Interviewer: The target is a bacterial ferredoxin: MAAKATILPENVSGRFSVNSECIDCDLCRQEAPANFTREKMKGYSYVSKQPANEAEQEQCEAALQTCPVDAIAKG

The starting antibody Fv, with heavy (HC) and light (LC) chains each numbered sequentially, is: VH: QVQLQQPGTELVNPGASLKMSCKTSGYTFIKWAMHWVKQTPGQGLEWIGAIIIVIDQISYSQKFKGKATLTTDTSSSTAYMQLSSLTSEDSAVYYCARKYNSGMGYWGQGTSVTVSS VL: QIVLTQSPSSLAVSVGEKVTLSCKSSQSLVNPDFNQIYLAWYQQKSGRSPKLLLHWGSTRFSGVPDRFTGSGSGTDFTLTISSVKAEDLAVYYCQQSRDLPLTFGGGTKLEIK

Modelled complex:
Amino acid sequence: MAAKATILPENVSGRFSVNSECIDCDLCRQEAPANFTREKMKGYSYVSKQPANEAEQEQCEAALQTCPVDAIAKG
Amino acid sequence: QVQLQQPGTELVNPGASLKMSCKTSGYTFIKWAMHWVKQTPGQGLEWIGAIIIVIDQISYSQKFKGKATLTTDTSSSTAYMQLSSLTSEDSAVYYCARKYNSGMGYWGQGTSVTVSS
Amino acid sequence: QIVLTQSPSSLAVSVGEKVTLSCKSSQSLVNPDFNQIYLAWYQQKSGRSPKLLLHWGSTRFSGVPDRFTGSGSGTDFTLTISSVKAEDLAVYYCQQSRDLPLTFGGGTKLEIK
Repeated sequence: MAAKATILPENVSGRFSVNSECIDCDLCRQEAPANFTREKMKGYSYVSKQPANEAEQEQCEAALQTCPVDAIAKG
Repeated sequence: QVQLQQPGTELVNPGASLKMSCKTSGYTFIKWAMHWVKQTPGQGLEWIGAIIIVIDQISYSQKFKGKATLTTDTSSSTAYMQLSSLTSEDSAVYYCARKYNSGMGYWGQGTSVTVSS
Repeated sequence: QIVLTQSPSSLAVSVGEKVTLSCKSSQSLVNPDFNQIYLAWYQQKSGRSPKLLLHWGSTRFSGVPDRFTGSGSGTDFTLTISSVKAEDLAVYYCQQSRDLPLTFGGGTKLEIK
């Protein structure tokens, strides 16, 4: 099997999550700044807040679409 | 409207190098990874590599390391691929394609490269 | 690297028929933690560039008619065209994005009788 991707531990439970393939490119935090936060010590993104309204949902969807390594999933 | 514009045809001599362009419009260039794909009748579609433009991170298929070099000019929203030491094996159609979810959502029309003798 | 095997290599059908195209992967294209499918499908008409049909295994790209559906999991995937139209004459490719290098299947050529 290819390298194991795992759900990053700081993700809050919910529809969106970031896995260990994240490369710290900042795109998701630019697209959905209310929902994605950088873990400073390890240098990756995680979901710190699930979308609370339709605007945030659309921003999280955009983050998923733009992720260059497909590290964001929607359950 | 997203567009990726490539020159249509390039006729080149063996041993030469060729730098082809992929001029983009209709979207924010640095937000989306750019991929390059080779197509031949015998080999089908082959991934050459990709550049994650926002951080200037490049990945190459092992087959194309040393053959292809990917660059960008962000001021002109243009991606480039240079092919070196051309042989008849390099005759193909080459596409630039923009990442979208698990695939490539937008493709250039392709550059048909013919390496003459 | 991940090998994708498409079958059949070609077929001919009449307008209105249902078509099922297969793509089999040498490794799973599913991340079990996310239930996410790292597969895309493309249509390529002669002389044209590929056109994205489906991403994430079964999600239609913008503007793709609903007669195109994707299904499957693990290593076995299917593109279905529920009622073929004459304009569906093309080669259809699957492509995985689970691992680098990205790889494509060999294609299925669909002809209209």

Designer: Every structure and binding effect here is computed from modelled interfaces, and none is measured.

Interviewer: What happens to binding when the antibody carries HC W32L + LC N31Q + LC R98D?

Designer: It probably deteriorates sharply, so the starting design remains the working design. HC W32 normally lies against the target's helical Q65 and T66, while the two LC residues only graze the target. The candidate cannot be placed reliably, so contacts cannot identify a culprit.

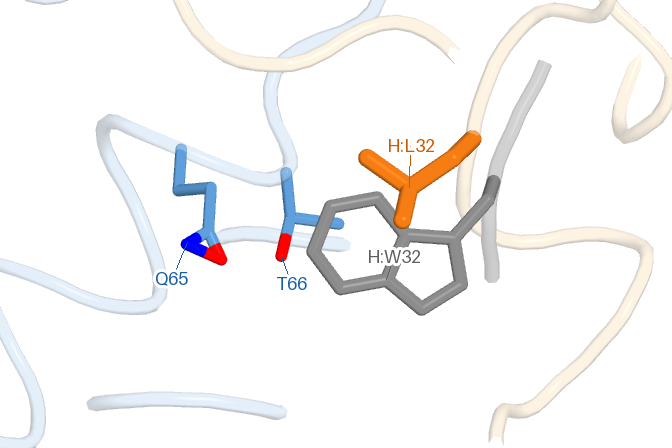
HC W32L beside target Q65 and T66, with the old side chain gray, the new one orange and target residues blue. These views use one predicted model apiece and draw its polar contacts as dashes; the text follows the consensus of the predictions, so the two can differ.

Interviewer: Is HC W32H + LC Q36R expected to enhance or reduce affinity?

Designer: Neither is expected, and we keep the working design. The smaller histidine holds target T66 but lets go of Q65, and HC N101 loses its backbone hydrogen bond to that glutamine. LC R36 does what Q36 does, bonding to the backbone of target I72 and resting against A73.

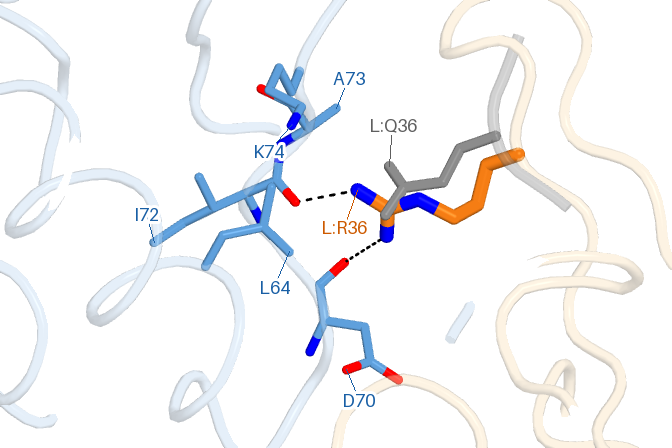
LC Q36R near target D70, I72 and A73.

Interviewer: Does LC N31Q + LC F34I favour binding or disfavour it?

Designer: The prediction favours it, and this becomes the working design. Both positions lie in the first LC binding loop. N31 only brushes target A5, whereas the longer glutamine settles against it and hydrogen-bonds to its backbone. I34 keeps target N19 and trades I7 and A73 for A5. The added reach at 31 may explain the gain, but the mutations come together.

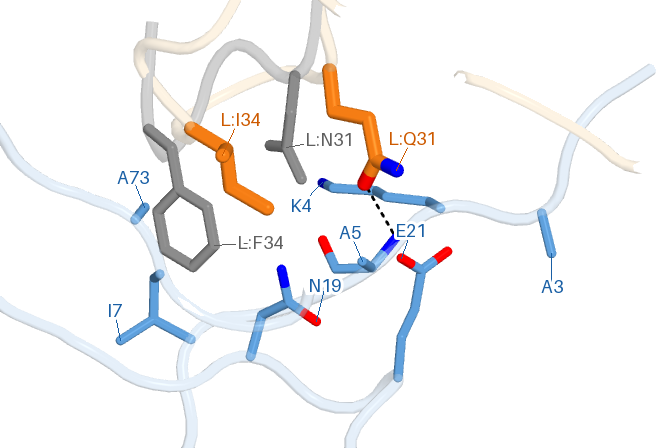
LC N31Q and LC F34I among target A5, I7, N19 and A73.

Interviewer: True or false: LC Q31V + LC I34K would cost some binding.

Designer: True, binding is predicted to fall, so both are dropped. Valine's side chain cannot hydrogen-bond, and it loses hold of target A5. The lysine leaves target A5 and N19 for A73, G75 and the backbone of G14. LC Q36 and Y38 gain backbone bonds, but apparently these don't make up for releasing the target's N-terminal loop.

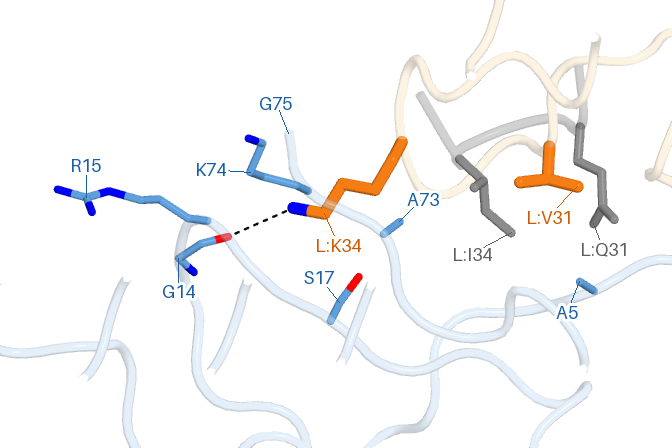
LC Q31V and LC I34K near target A5, G14, A73 and G75.

Interviewer: How does binding respond to HC K31R + HC I52N + LC Y38F?

Designer: It probably deteriorates greatly, and the candidate is set aside. In the working design, HC K31 forms a salt bridge with target E31, HC I52 meets target P68, and LC Y38 leans on target D70. A polar asparagine may suit the proline's nonpolar ring poorly, but without a trustworthy model of the complex that is a guess.

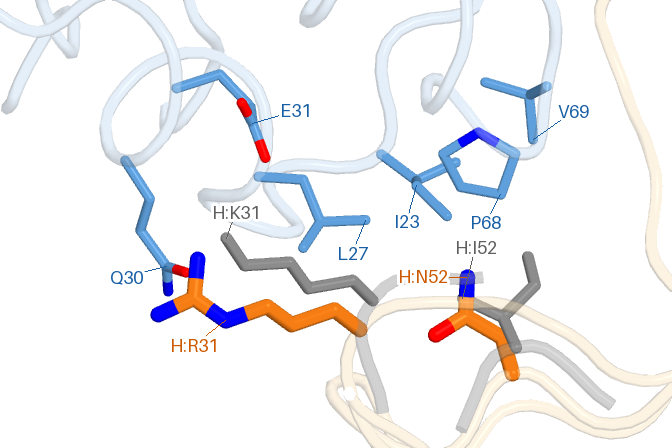
HC K31R and HC I52N, laid onto the earlier design's pose, near target L27, E31 and P68.

Interviewer: Should LC W56N + LC S97H raise or lower affinity?

Designer: It is expected to do neither, so nothing carries forward. Removing the large tryptophan gives up contact with target L64 and D70, while H97 reaches D70 with a hydrogen bond. LC Q36 and Y38 lose contacts as LC Q31 and I34 gain some. Gains and losses may simply cancel.

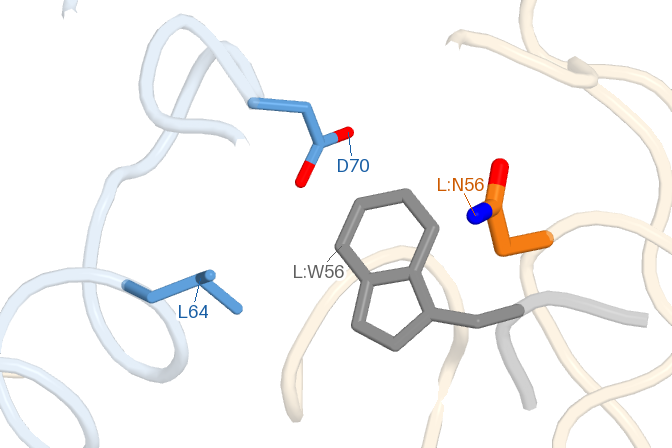
LC W56N beside target L64 and D70.

Interviewer: Does HC I55V + HC Y100W + LC S97Y help or hinder binding?

Designer: It hinders it in the prediction, and the working design stands. The shorter valine keeps target C25 but no longer reaches I23. HC W100 meets target Q65 much as tyrosine does. LC Y97 moves against target D70 while LC Y38 loses it, perhaps through crowding, and LC Q36 and W56 also shed contacts.

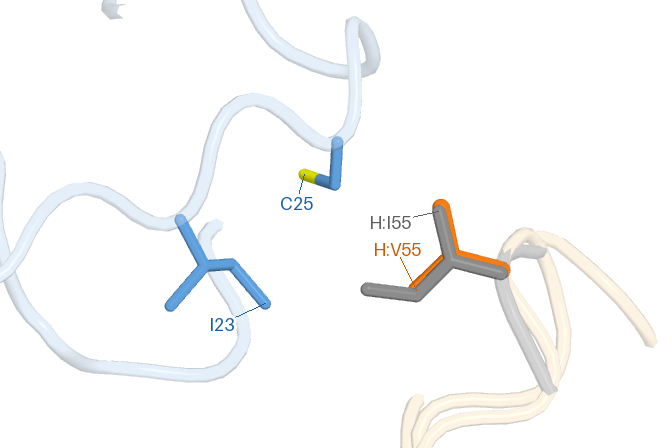
HC I55V beside target I23 and C25.

Interviewer: True or false: HC W32F + HC Y100I + HC N101S would weaken binding.

Designer: False; predicted binding is retained, though without a gain we don't adopt them. F32 keeps target T66 but loses Q65. I100 still touches that glutamine, and S101 preserves the bond to it, which runs between backbones and needs no particular side chain. This patch seems to tolerate smaller residues.

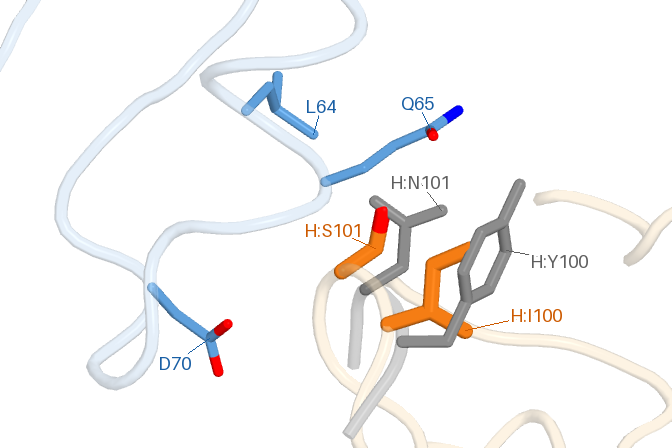
HC Y100I and HC N101S near target L64, Q65 and D70.

Interviewer: What does HC Y100Q + LC I34F + LC R98L do to binding?

Designer: Binding probably improves, and all three enter the working design. HC Q100 hydrogen-bonds to target Q65, a natural pairing of amides, where tyrosine only rests against it. The restored LC F34 returns to target I7 and A73, leaving A5 and N19. LC L98 gives up arginine's bond to the backbone of target A3, and HC K99 and LC Q36 lose backbone bonds too, so contacts only partly explain the gain.

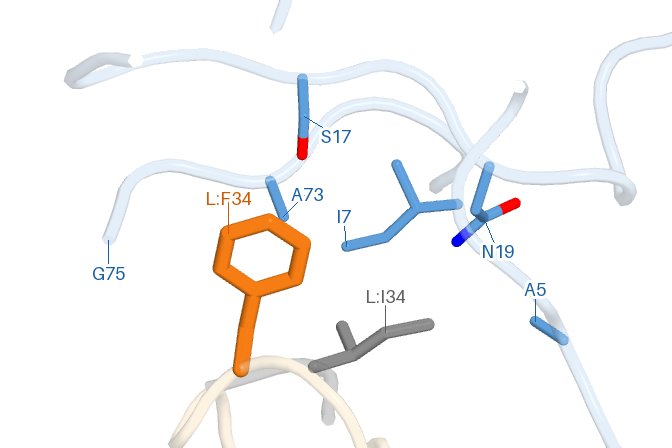
LC I34F among target A5, I7, N19 and A73.

Interviewer: Would HC I55T + HC N101W be affinity-enhancing or affinity-reducing?

Designer: It is expected to be reducing, so we keep neither. Threonine retains target C25 but is smaller and more polar than isoleucine. W101 adds contact with target L64 and keeps the backbone bond to Q65. Despite some gains elsewhere, LC Y38 loses its packing against target D70 and LC S97 its bond to it, which may outweigh them.

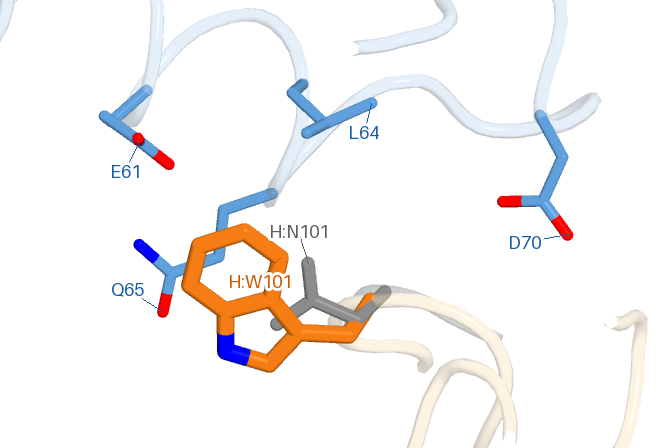
HC N101W near target L64, Q65 and D70.

Interviewer: Is binding favoured or disfavoured by HC V54Y + LC P32V + LC S97R?

Designer: Neither, the prediction suggests, and the working design is unchanged. HC Y54 meets target L27 just as valine does, and LC 32 makes no lasting contact either way. LC R97 replaces a hydrogen bond to target D70 with a salt bridge. HC K99 already pairs with that aspartate, so more positive charge may add little, and HC Q100 loses its bond to target Q65.

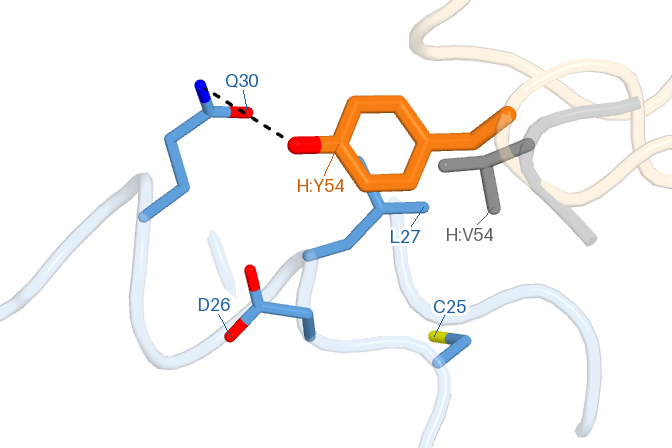
HC V54Y beside target C25 and L27.

Interviewer: True or false: HC Q100R + LC D99P would give up some binding.

Designer: True, the model predicts a loss, and both are discarded. HC R100 keeps the hydrogen bond to target Q65 and adds packing, while LC 99 only skims the target's N-terminus before and after. The contacts don't explain the decline. Proline might constrain the third LC binding loop unfavourably.

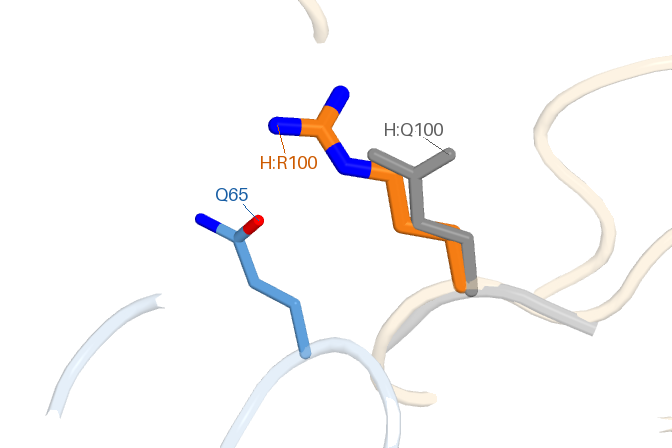
HC Q100R beside target Q65.

Interviewer: What becomes of binding with HC A33V + LC Q36R + LC Y38F?

Designer: It probably improves, giving a new working design. HC V33 sits against target P68, which alanine hardly reaches. LC R36 bonds to the backbone of target D70 and I72 instead of K74; arginine offers several donors for backbone carbonyls. LC F38 loses tyrosine's bond to the D70 backbone but stays against that residue and adds target A2. LC Q31 and P32 also engage the target's N-terminus, while HC N101 loosens from target Q65. Both LC mutations appear in earlier candidates that bring no gain, so their companions may matter.

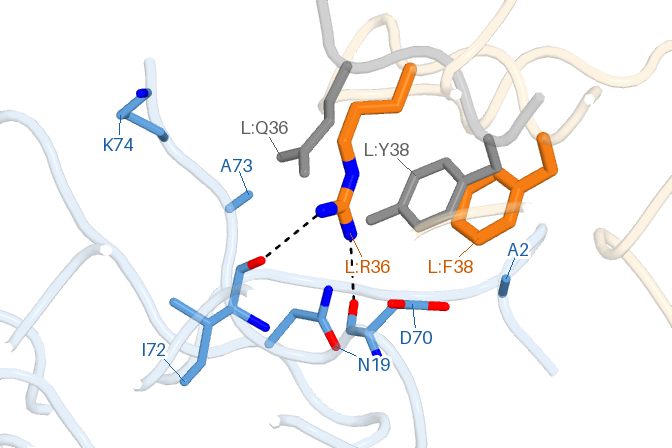
LC Q36R and LC Y38F near target A2, D70, I72 and A73.

Interviewer: Do you expect LC P32S + LC R36L + LC L98V to enhance or reduce affinity?

Designer: I expect a large reduction, so none is kept. Leucine cannot make arginine's bonds to the target's D70 and I72 backbone, and it loses A73 too. S32 releases target A3, and V98 trades packing on target A2 and A3 for a backbone bond to M1. The antibody shifts, and LC F34 slips off target A5 and T6. Losing R36 is a plausible cause, though it isn't isolated.

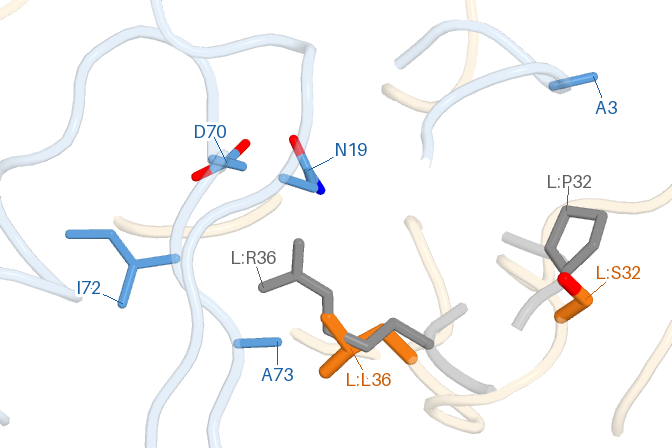
LC P32S and LC R36L near target A3, D70, I72 and A73.

Interviewer: Does HC K31S + HC N101G + LC W56F work for binding or against it?

Designer: Strongly against it, by prediction, and the working design holds. Serine still touches target L27 but cannot form lysine's salt bridge with E31. HC 101 is marginal before and after, though glycine may loosen its loop, and LC F56 merely grazes target D70. Since an earlier candidate gives up LC W56 without a net penalty, I suspect the lost charge pair most.

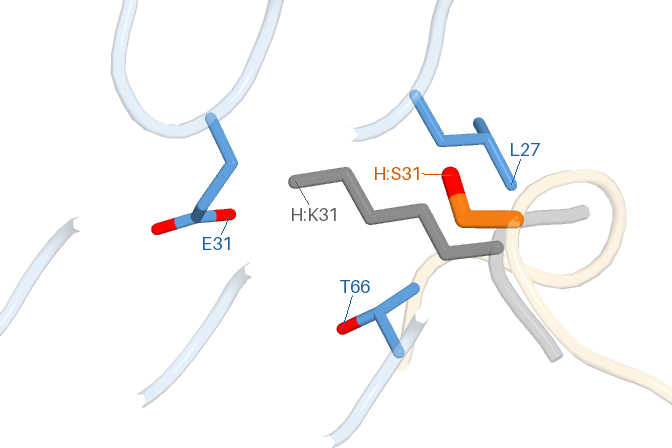
HC K31S near target L27, E31 and T66.

Interviewer: True or false: LC P32R + LC F34L + LC L98Y would sacrifice some binding.

Designer: True, predicted binding drops, and we pass on it. R32 loses proline's contact with target A3. L34 keeps target I7 and A73 but not A5, T6 or N19, which the broader ring also covers. Y98 touches target A2 and A3 as leucine does. Thinner coverage of the target's N-terminal loop is a likely explanation.

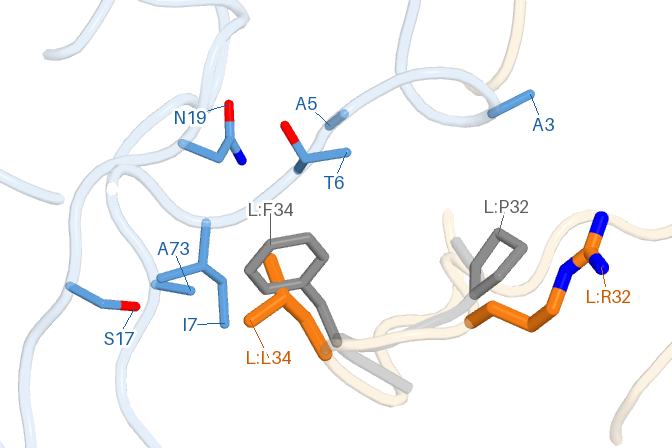
LC P32R and LC F34L among target A3, A5, I7, N19 and A73.

Interviewer: Which design comes out best overall?

Designer: The one carrying HC A33V + HC Y100Q + LC N31Q + LC Q36R + LC Y38F + LC R98L, with LC F34 restored. It is predicted to bind far better than the start, with a confidently modelled interface: VH: QVQLQQPGTELVNPGASLKMSCKTSGYTFIKWVMHWVKQTPGQGLEWIGAIIIVIDQISYSQKFKGKATLTTDTSSSTAYMQLSSLTSEDSAVYYCARKQNSGMGYWGQGTSVTVSS VL: QIVLTQSPSSLAVSVGEKVTLSCKSSQSLVQPDFNRIFLAWYQQKSGRSPKLLLHWGSTRFSGVPDRFTGSGSGTDFTLTISSVKAEDLAVYYCQQSLDLPLTFGGGTKLEIK

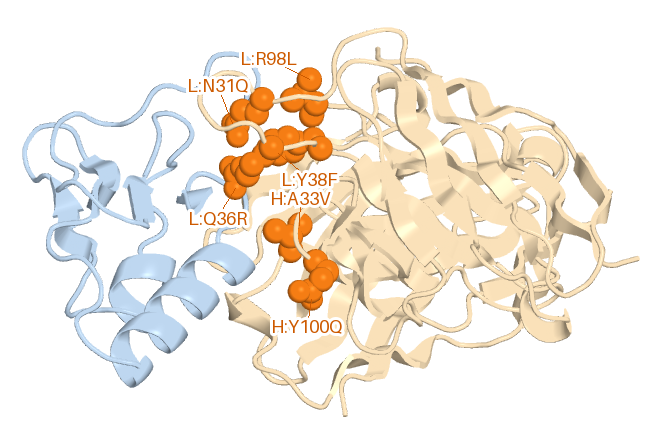
The final complex, with the target pale blue, the antibody pale orange and side chains that differ from the start as orange spheres.

Interviewer: What does this target want from a binder?

Designer: The predictions favour positive charges facing its acidic residues: HC K31 at target E31 and HC K99 at target D70. They favour nonpolar side chains alongside, with HC V33 and I52 on target P68, HC V54 on L27, and HC I55 on I23 and C25. HC 32 suits an aromatic ring against target T66.

On the light chain, they favour long hydrogen-bond donors that reach target backbone, Q31 at the N-terminus and R36 at D70 and I72. LC F34 spans the target's N-terminal loop, N19 and A73, while LC P32, F38 and L98 supply nonpolar contact to target A2 and A3.

They argue against removing the charge at HC 31 or the donors at LC 31 and 36, and against shrinking HC 55. Extra bulk at HC 54, 100 or 101, or at LC 97, brings no predicted gain. Because the mutations come in groups, each single-position lesson remains an inference.